# Designing a minibinder for a DUF2505 domain-containing protein

The target is a DUF2505 domain-containing protein from an Acidimicrobiaceae bacterium.

Target sequence: MGVKKFLVTQQFEASSETVHQAYRQEGTWRSFGGLPFVGDPVVTSFQASDPTLIETSYRVSIDLPPLATTFIDPEKMTFVEATTLHTDGSGSFVIVPDHYGKLLKASGRIEMVPFDTDRCERLIHGSVEVSLGWSGKLFEGPVEDAIVAGLKQALQAQADQVSVH

Starting binder: DDDDAEEELEELRDLAASLFFILIFLKAHLRFLEQKLEEDDGDEEIEEEIEKLKELIEALMDYIQEIIEEVQELQEEIDDQ

Backbone model:
């Protein structure tokens, strides 16, 4: 069935431990902004535990055509990214639409790979699936491809904002 | 039966709402690509991606319109009962 898998490789000039610990800090998540296709994220939950649990809320920032407002409240075009980060360098996330978009499923698995003592890669093994109804099946692949491209850009833009020492 | 018609209407409304949610993601991504092209004018890969995305958005909008028309027709049938 039509699950589209993808890989994002994020490169950092810091050890894998340093990068992973930066993602486990509340301040890192609260500093994110200027991401593609969404407004500034809002951290709605942060638990500094093992695993570290983060929930970030996003609003899709684009004007709806007038016809869409008969089906969609623009204030409800929101989703949550729920992230789990373990001390061993692994993690995962799930994107959960709050009200609409239940036909879209997106998730990822996170892995830290050391390169050198001062460099690493953060790998995200992602999955996207859309179900567009019987007549929409021809669009599912192309739509998934476009969502994957957007997710790759957003994930890299977020990574570019991570402060590591 | 009549309960089946009401259930189909609800399913079509949910489908339409979900399609609009997906459409908005695609339009937001298009806006990002257009901004990126302004910064890196002449990037043929970005230009090609923009064109493909525009065609996809138009096709999806046509599909959404078909679903909306089905919702309206079914609602009228229910209201006429």
């Amino acid at each position: 069935m039509g699950v589209k898998k993808f890989l994002v490789t994020q490169q950092f000039e810091a050890s894998s431990e340093t990068v992973h610990q930066a993602y486990r800090q509340e301040g890192t998540w609260r500093s994110f902004g200027g991401l593609p296709f969404v407004g500034d994220p809002v951290v709605t939950s942060f638990q500094a535990s093992d695993p570290t649990l983060i929930e970030t809320s996003y609003r899709v920032s684009i004007d709806l055509p007038p016809l869409a407002t008969t089906f969609i409240d623009p204030e409800k075009m929101t989703f949550v990214e729920a992230t789990t980060l373990h001390t061993d360098g692994s993690g995962s996330f799930v994107i959960v639409p709050d009200h609409y978009g239940k036909l879209l499923k997106a998730s990822g698995r996170i892995e830290m790979v050391p390169f050198d003592t001062d460099r690493c890669e953060r790998l995200i093994h992602g999955s996207v699936e859309v179900s567009l109804g019987w007549s929409g099946k021809l669009f599912e692949g192309p739509v998934e491809d476009a969502i994957v491209a957007g997710l790759k850009q957003a994930l890299q833009a977020q990574a570019d904002q991570v402060s590591v020492h | 039966d009549d309960d089946d018609a009401e259930e189909e209407l609800e399913e079509l409304r949910d489908l339409a709402a979900s399609l609009f949610f997906i459409l908005i993601f695609l339009k937001a991504h298009l806006r990002f690509l257009e901004q990126k092209l302004e910064e890196d004018d002449g990037d043929e890969e970005i230009e090609e991606e923009i064109e493909k995305l525009k065609e996809l958005i138009e096709a999806l909008m046509d599909y959404i319109q078909e679903i909306i028309e089905e919702v309206q027709e079914l609602q009228e049938e229910i209201d006429d009962q």

However plausible, the structures and binding effects described here are computed predictions, not measurements.

## Along the binder's first helix

Round 1. What is the verdict on S18M/F20Q/F21L/L56M?

Result: Unfavorable; weaker binding is predicted, so the starting binder remains the working design. Binder position 20 loses target F71, and position 21 gives up packing against target P97, Y100 and G101. M18 still meets target L103, while M56, in helix 2, trades target V143 for F139. The pose also shifts, and no single mutation can be blamed.

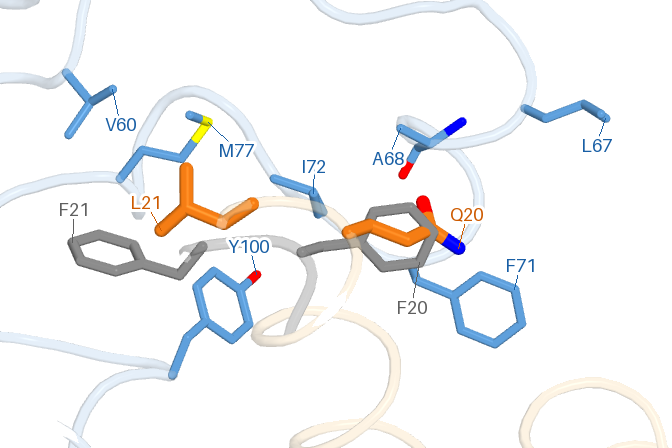
F21L and F20Q near target F71, M77 and Y100, with old side chains gray, new ones orange and target residues blue. Only one of the repeated predictions is pictured each time, with dashes for its possible hydrogen bonds; the discussion ignores those that don't recur across predictions.

Round 2. Is L19F/I24V/F32V/K36P predicted to be the better binder?

Result: No, it is predicted to be comparable, and is set aside. F19 keeps the contact with target L132. The smaller valines lose target L64 (from position 24) and Q153 (from position 32), and P36 of the binder has no lasting contact. New hydrogen bonds to target T70 and S135 may offset these losses.

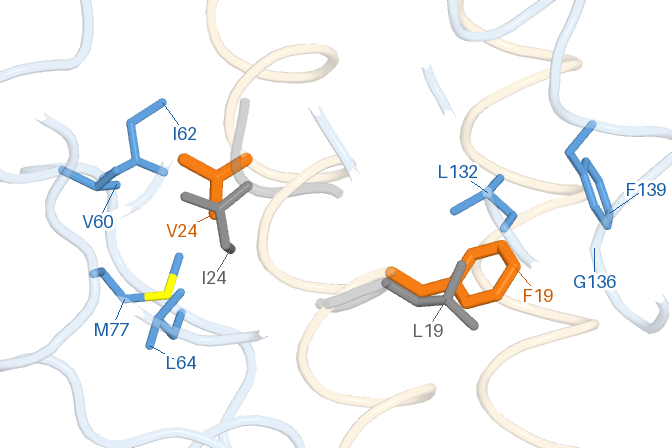
I24V and L19F with target V60, I62, L64, M77 and L132.

Round 3. How does H29F change binding?

Result: It greatly boosts predicted binding and enters the working design. Histidine lies against target A149 and G150; phenylalanine keeps these and also reaches F37 and Q153. A nonpolar ring probably suits this largely hydrophobic patch better than a polar one. Binder K36 also gains a hydrogen bond to target Q153, and binder R13 to the target T70 backbone.

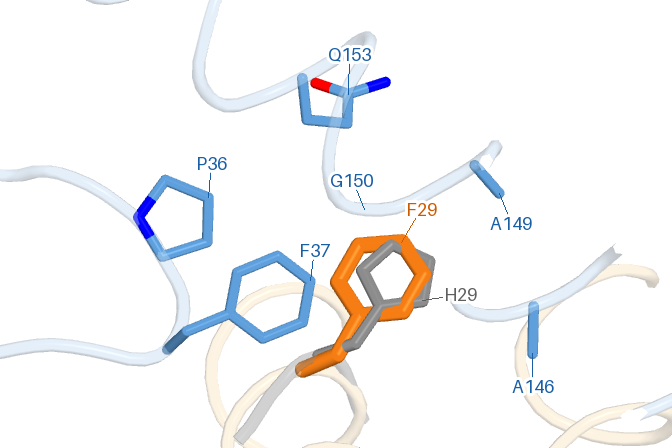
H29F with target F37, A149, G150 and Q153.

## Binder positions 15 to 18 and other sites

Round 4. Does L15Y weaken binding?

Result: No, it is predicted to strengthen it, and Y15 joins the working design. Leucine touches target L132. Tyrosine adds packing on target L103 and a hydrogen bond to the L132 backbone, while binder Y63 exchanges its bond to that backbone for one to target S135. The gain plausibly comes from pairing a broad ring with a hydroxyl.

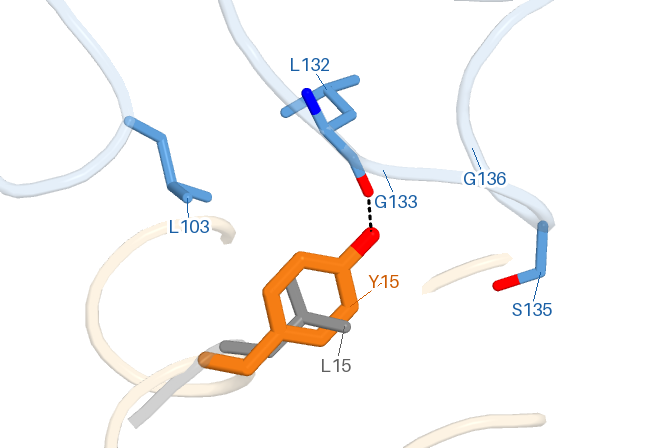
L15Y with target L103 and L132.

Round 5. Is A17L expected to increase affinity?

Result: No; a decrease is expected, so A17 stays. Leucine keeps alanine's contacts with target F71 and Y100 and adds I72. However, binder R13 and A16 lose F71, and R13 loses its bond to target T70. The branched side chain may disturb how its neighbors sit.

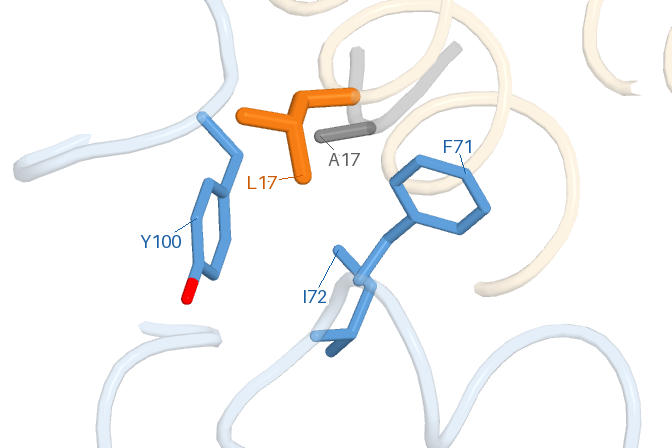
A17L with target F71, I72 and Y100.

Round 6. What is the verdict on S18N/F25P/L26F/A59S?

Result: Very unfavorable; predicted binding is much weaker, and the set is dropped. N18 bonds to the target backbone at G101 to L103 instead of Y100, F26 packs against target V143 and A146, and S59 keeps target F139. P25 loses target F37. Proline, which lacks the backbone NH a helix needs, is a likely culprit, though it is not tested alone.

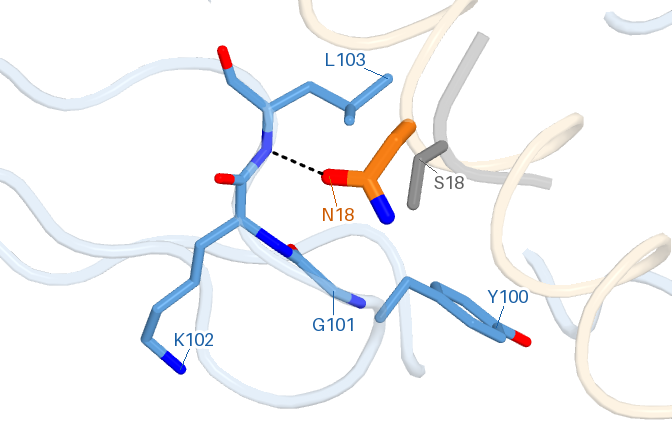
S18N with target Y100, G101, K102 and L103.

Round 7. Is F32Y/K36N/M61I/I68F predicted to be the better binder?

Result: No, it is predicted to be worse, and is discarded. Y32 keeps phenylalanine's packing and adds a hydrogen bond to target Q153, but the shorter N36 loses lysine's bond to that residue. In helix 2, F68 keeps target F71 but loses L67, and position 61 makes no stable contact either way. The individual effects cannot be separated.

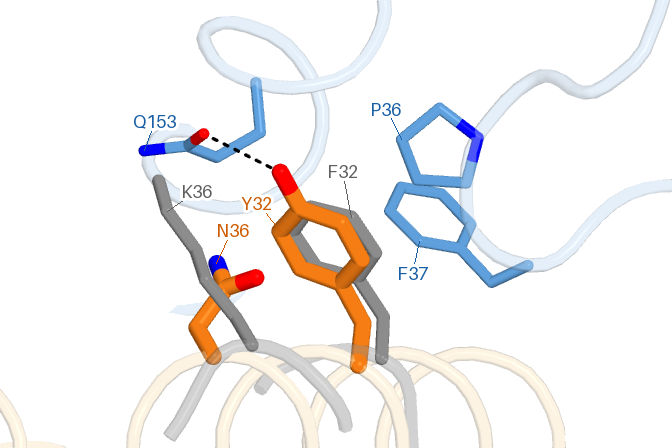
F32Y and K36N with target P36, F37 and Q153.

Round 8. How does S18D change binding?

Result: It leaves predicted binding about as is, and S18 stays. Both side chains rest against target L103, and the backbone hydrogen bond moves from target Y100 to G101. This looks like an even exchange between small polar residues.

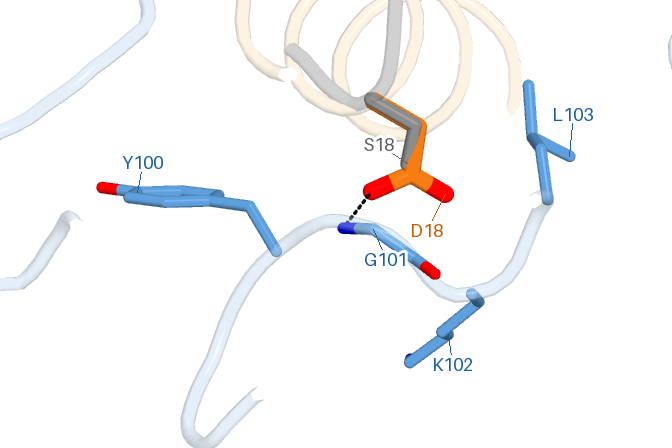
S18D with target Y100, G101 and L103.

Round 9. Does Y15H/A17L/K27R/L56R weaken binding?

Result: Yes, severely in the prediction, and the set is rejected. The binder cannot be placed reliably, so the new contacts are unknown. The set removes the helpful Y15, repeats the unfavorable A17L, and puts a charge where binder L56 packs against nonpolar target P142 and V143. Any of these could contribute. Binder K27 only grazes the target beforehand.

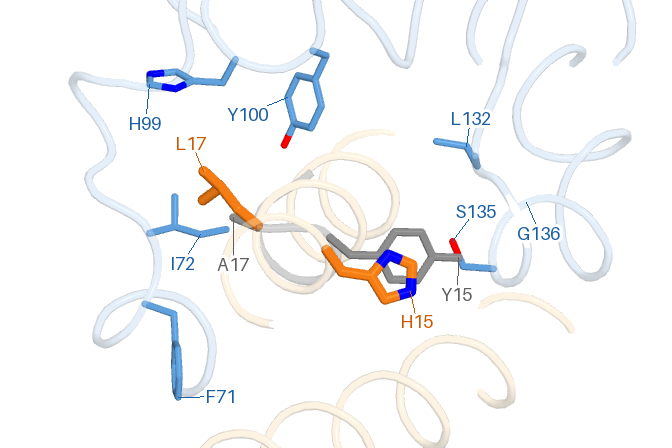
A17L and Y15H with target F71, Y100 and L132.

## Around the target's 60–72 stretch and neighboring patches

Round 10. Is R13Q/K27I/F32Q/A59G expected to increase affinity?

Result: No; little change is expected, and the working design stands. Q13 loses the bond to target T70, Q32 keeps only target P36, and G59 nearly loses target F139. I27 gains packing on target I62. Either that compensates or the lost contacts matter little.

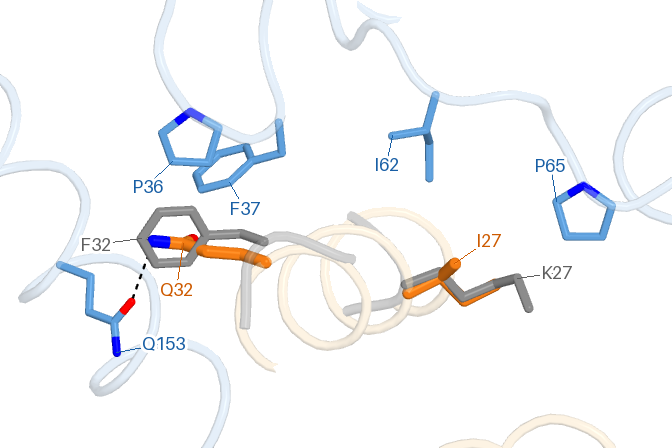
F32Q and K27I with target P36, F37, I62 and Q153.

Round 11. What is the verdict on A17Q?

Result: Indifferent; no real change is predicted, so A17 is retained. Glutamine keeps the packing on target F71 and Y100 and adds a hydrogen bond to the F71 backbone. Size alone therefore cannot explain leucine's penalty here; an unbranched, polar side chain may be easier to accommodate.

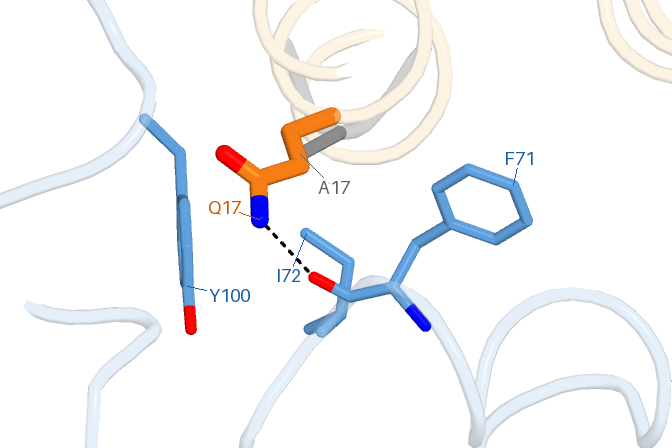
A17Q with target F71 and Y100.

Round 12. Is S18G/I24K/F32M/M61Q predicted to be the better binder?

Result: No, it is predicted to be comparable, and is not kept. K24 leaves target L64 and M77, keeps I62, and gains V60 and S61, bonding to the S61 backbone. Lysine's long chain can pack while its tip finds a polar partner. G18 loses its bond to target Y100, M32 keeps only target Q153, and Q61 stays clear of the target. Positions 18, 24 and 32 seem forgiving.

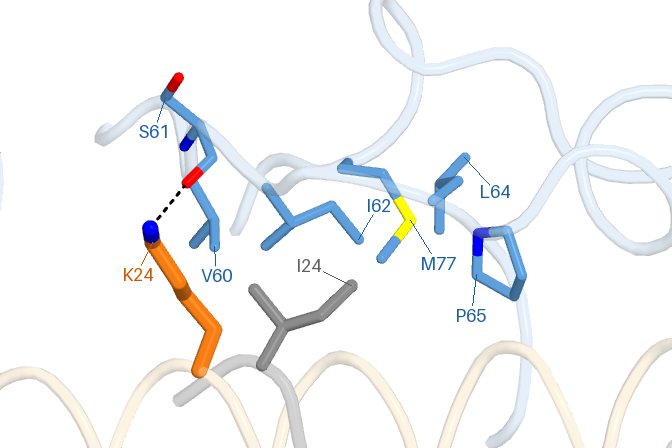
I24K with target V60, S61, I62, L64 and M77.

Round 13. How does I24F change binding?

Result: Predicted binding stays about the same, so I24 remains for this round. The ring keeps target I62, L64 and M77 and adds P65 and A68. Elsewhere, binder A17, L19 and F20 lose target F71, L132 and L67 respectively, which may cancel the gain.

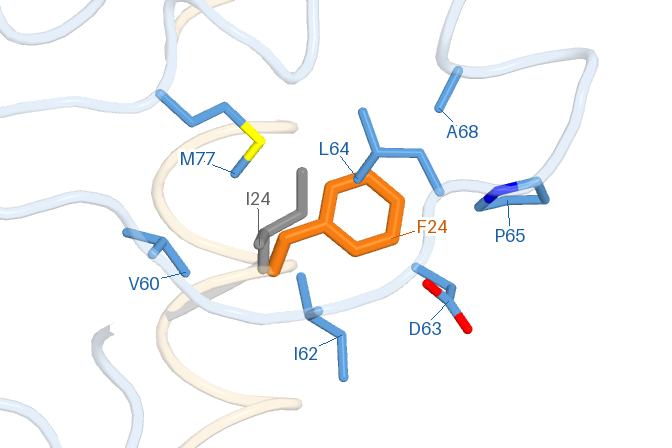
I24F with target I62, L64, P65, A68 and M77.

Round 14. Does F21L weaken binding?

Result: No, predicted binding looks unaffected, and F21 is retained. Leucine packs against the same target residues, M77, P97 and Y100, so a ring seems unnecessary here. This suggests that F21L alone does not explain round 1, although the background has since changed.

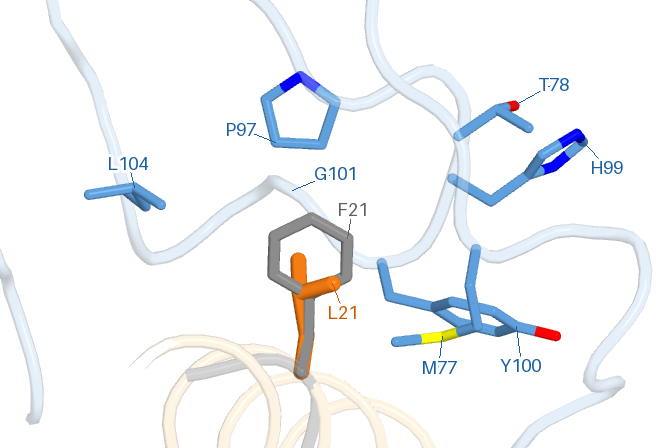
F21L with target M77, P97 and Y100.

Round 15. Is R31K expected to increase affinity?

Result: No; no change is expected, and R31 stays. Arginine only brushes target S61 and I62, and lysine makes no persistent contact. Swapping positive residues at the rim apparently matters little.

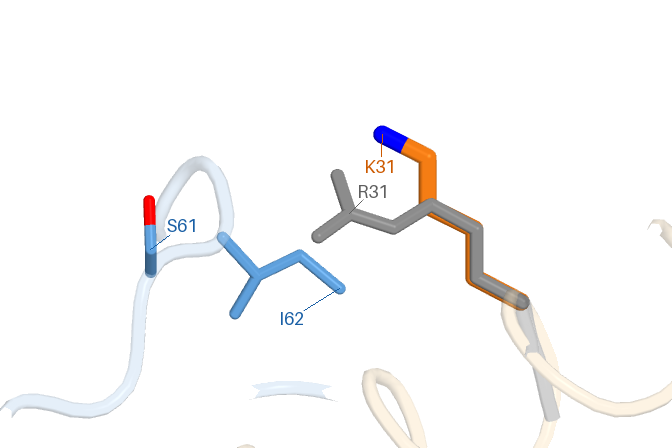
R31K with target S61 and I62.

Round 16. What is the verdict on I24F/F25T/F32Y/L60F?

Result: Favorable; stronger binding is predicted, and the whole set enters the working design. F24 again adds target P65 and A68. The smaller T25 keeps target F37 but releases I147, which binder L26 now packs against. Y32 keeps target P36 and trades F37 and Q153 for L35. In helix 2, F60 adds target L132 to leucine's contact with F139. I24F alone is predicted to be neutral, so the gain probably involves the other mutations or their combination.

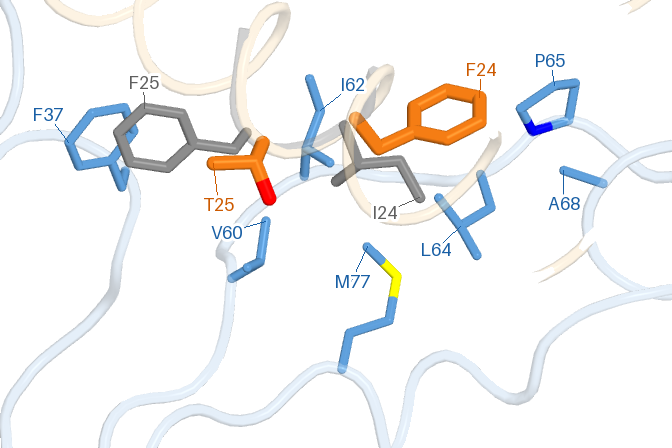
I24F and F25T with target F37, I62, L64, P65, A68 and M77.

## What the target wants from a binder

The best design overall carries L15Y/I24F/F25T/H29F/F32Y/L60F. It has a confidently modelled interface and is predicted to bind far better than the starting binder.

Final binder: DDDDAEEELEELRDYAASLFFILFTLKAFLRYLEQKLEEDDGDEEIEEEIEKLKELIEAFMDYIQEIIEEVQELQEEIDDQ

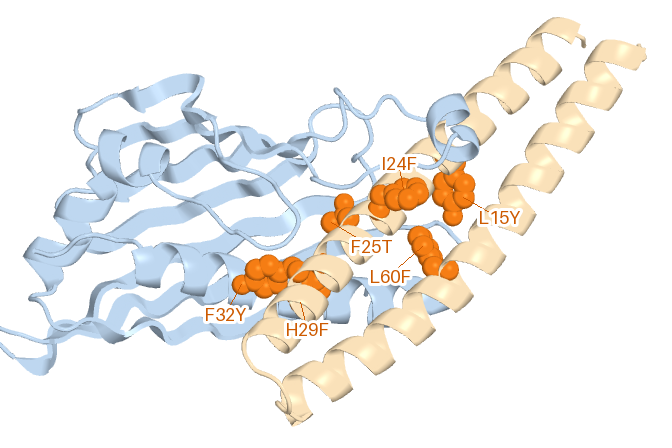
The final complex, with the target pale blue, the binder pale orange and side chains that differ from the start as orange spheres.

The predictions favor a mostly hydrophobic binding face. The clearest preferences are phenylalanine at binder position 29, against target F37, A149 and G150, and tyrosine at 15, packing against target L103 and L132 and bonding to the latter's backbone.

Binder F20 covers target A68, F71 and I72, while phenylalanine or leucine at 21 covers target M77, P97 and Y100. In helix 2, L56, F60 and Y63 together cover target L132, F139, P142 and V143, and I68 meets target L67 and F71. The models support keeping these contacts, although the helix 2 residues and F20 are never tested singly. F24, T25, Y32 and F60 are favored as a set, while positions 18, 24, 31 and 32 tolerate some variety.

The predictions argue against leucine at 17, where alanine or glutamine fits. More tentatively, they disfavor proline at 25 and a charge at 56. Added contacts alone do not ensure better predicted binding, especially when neighboring residues lose theirs.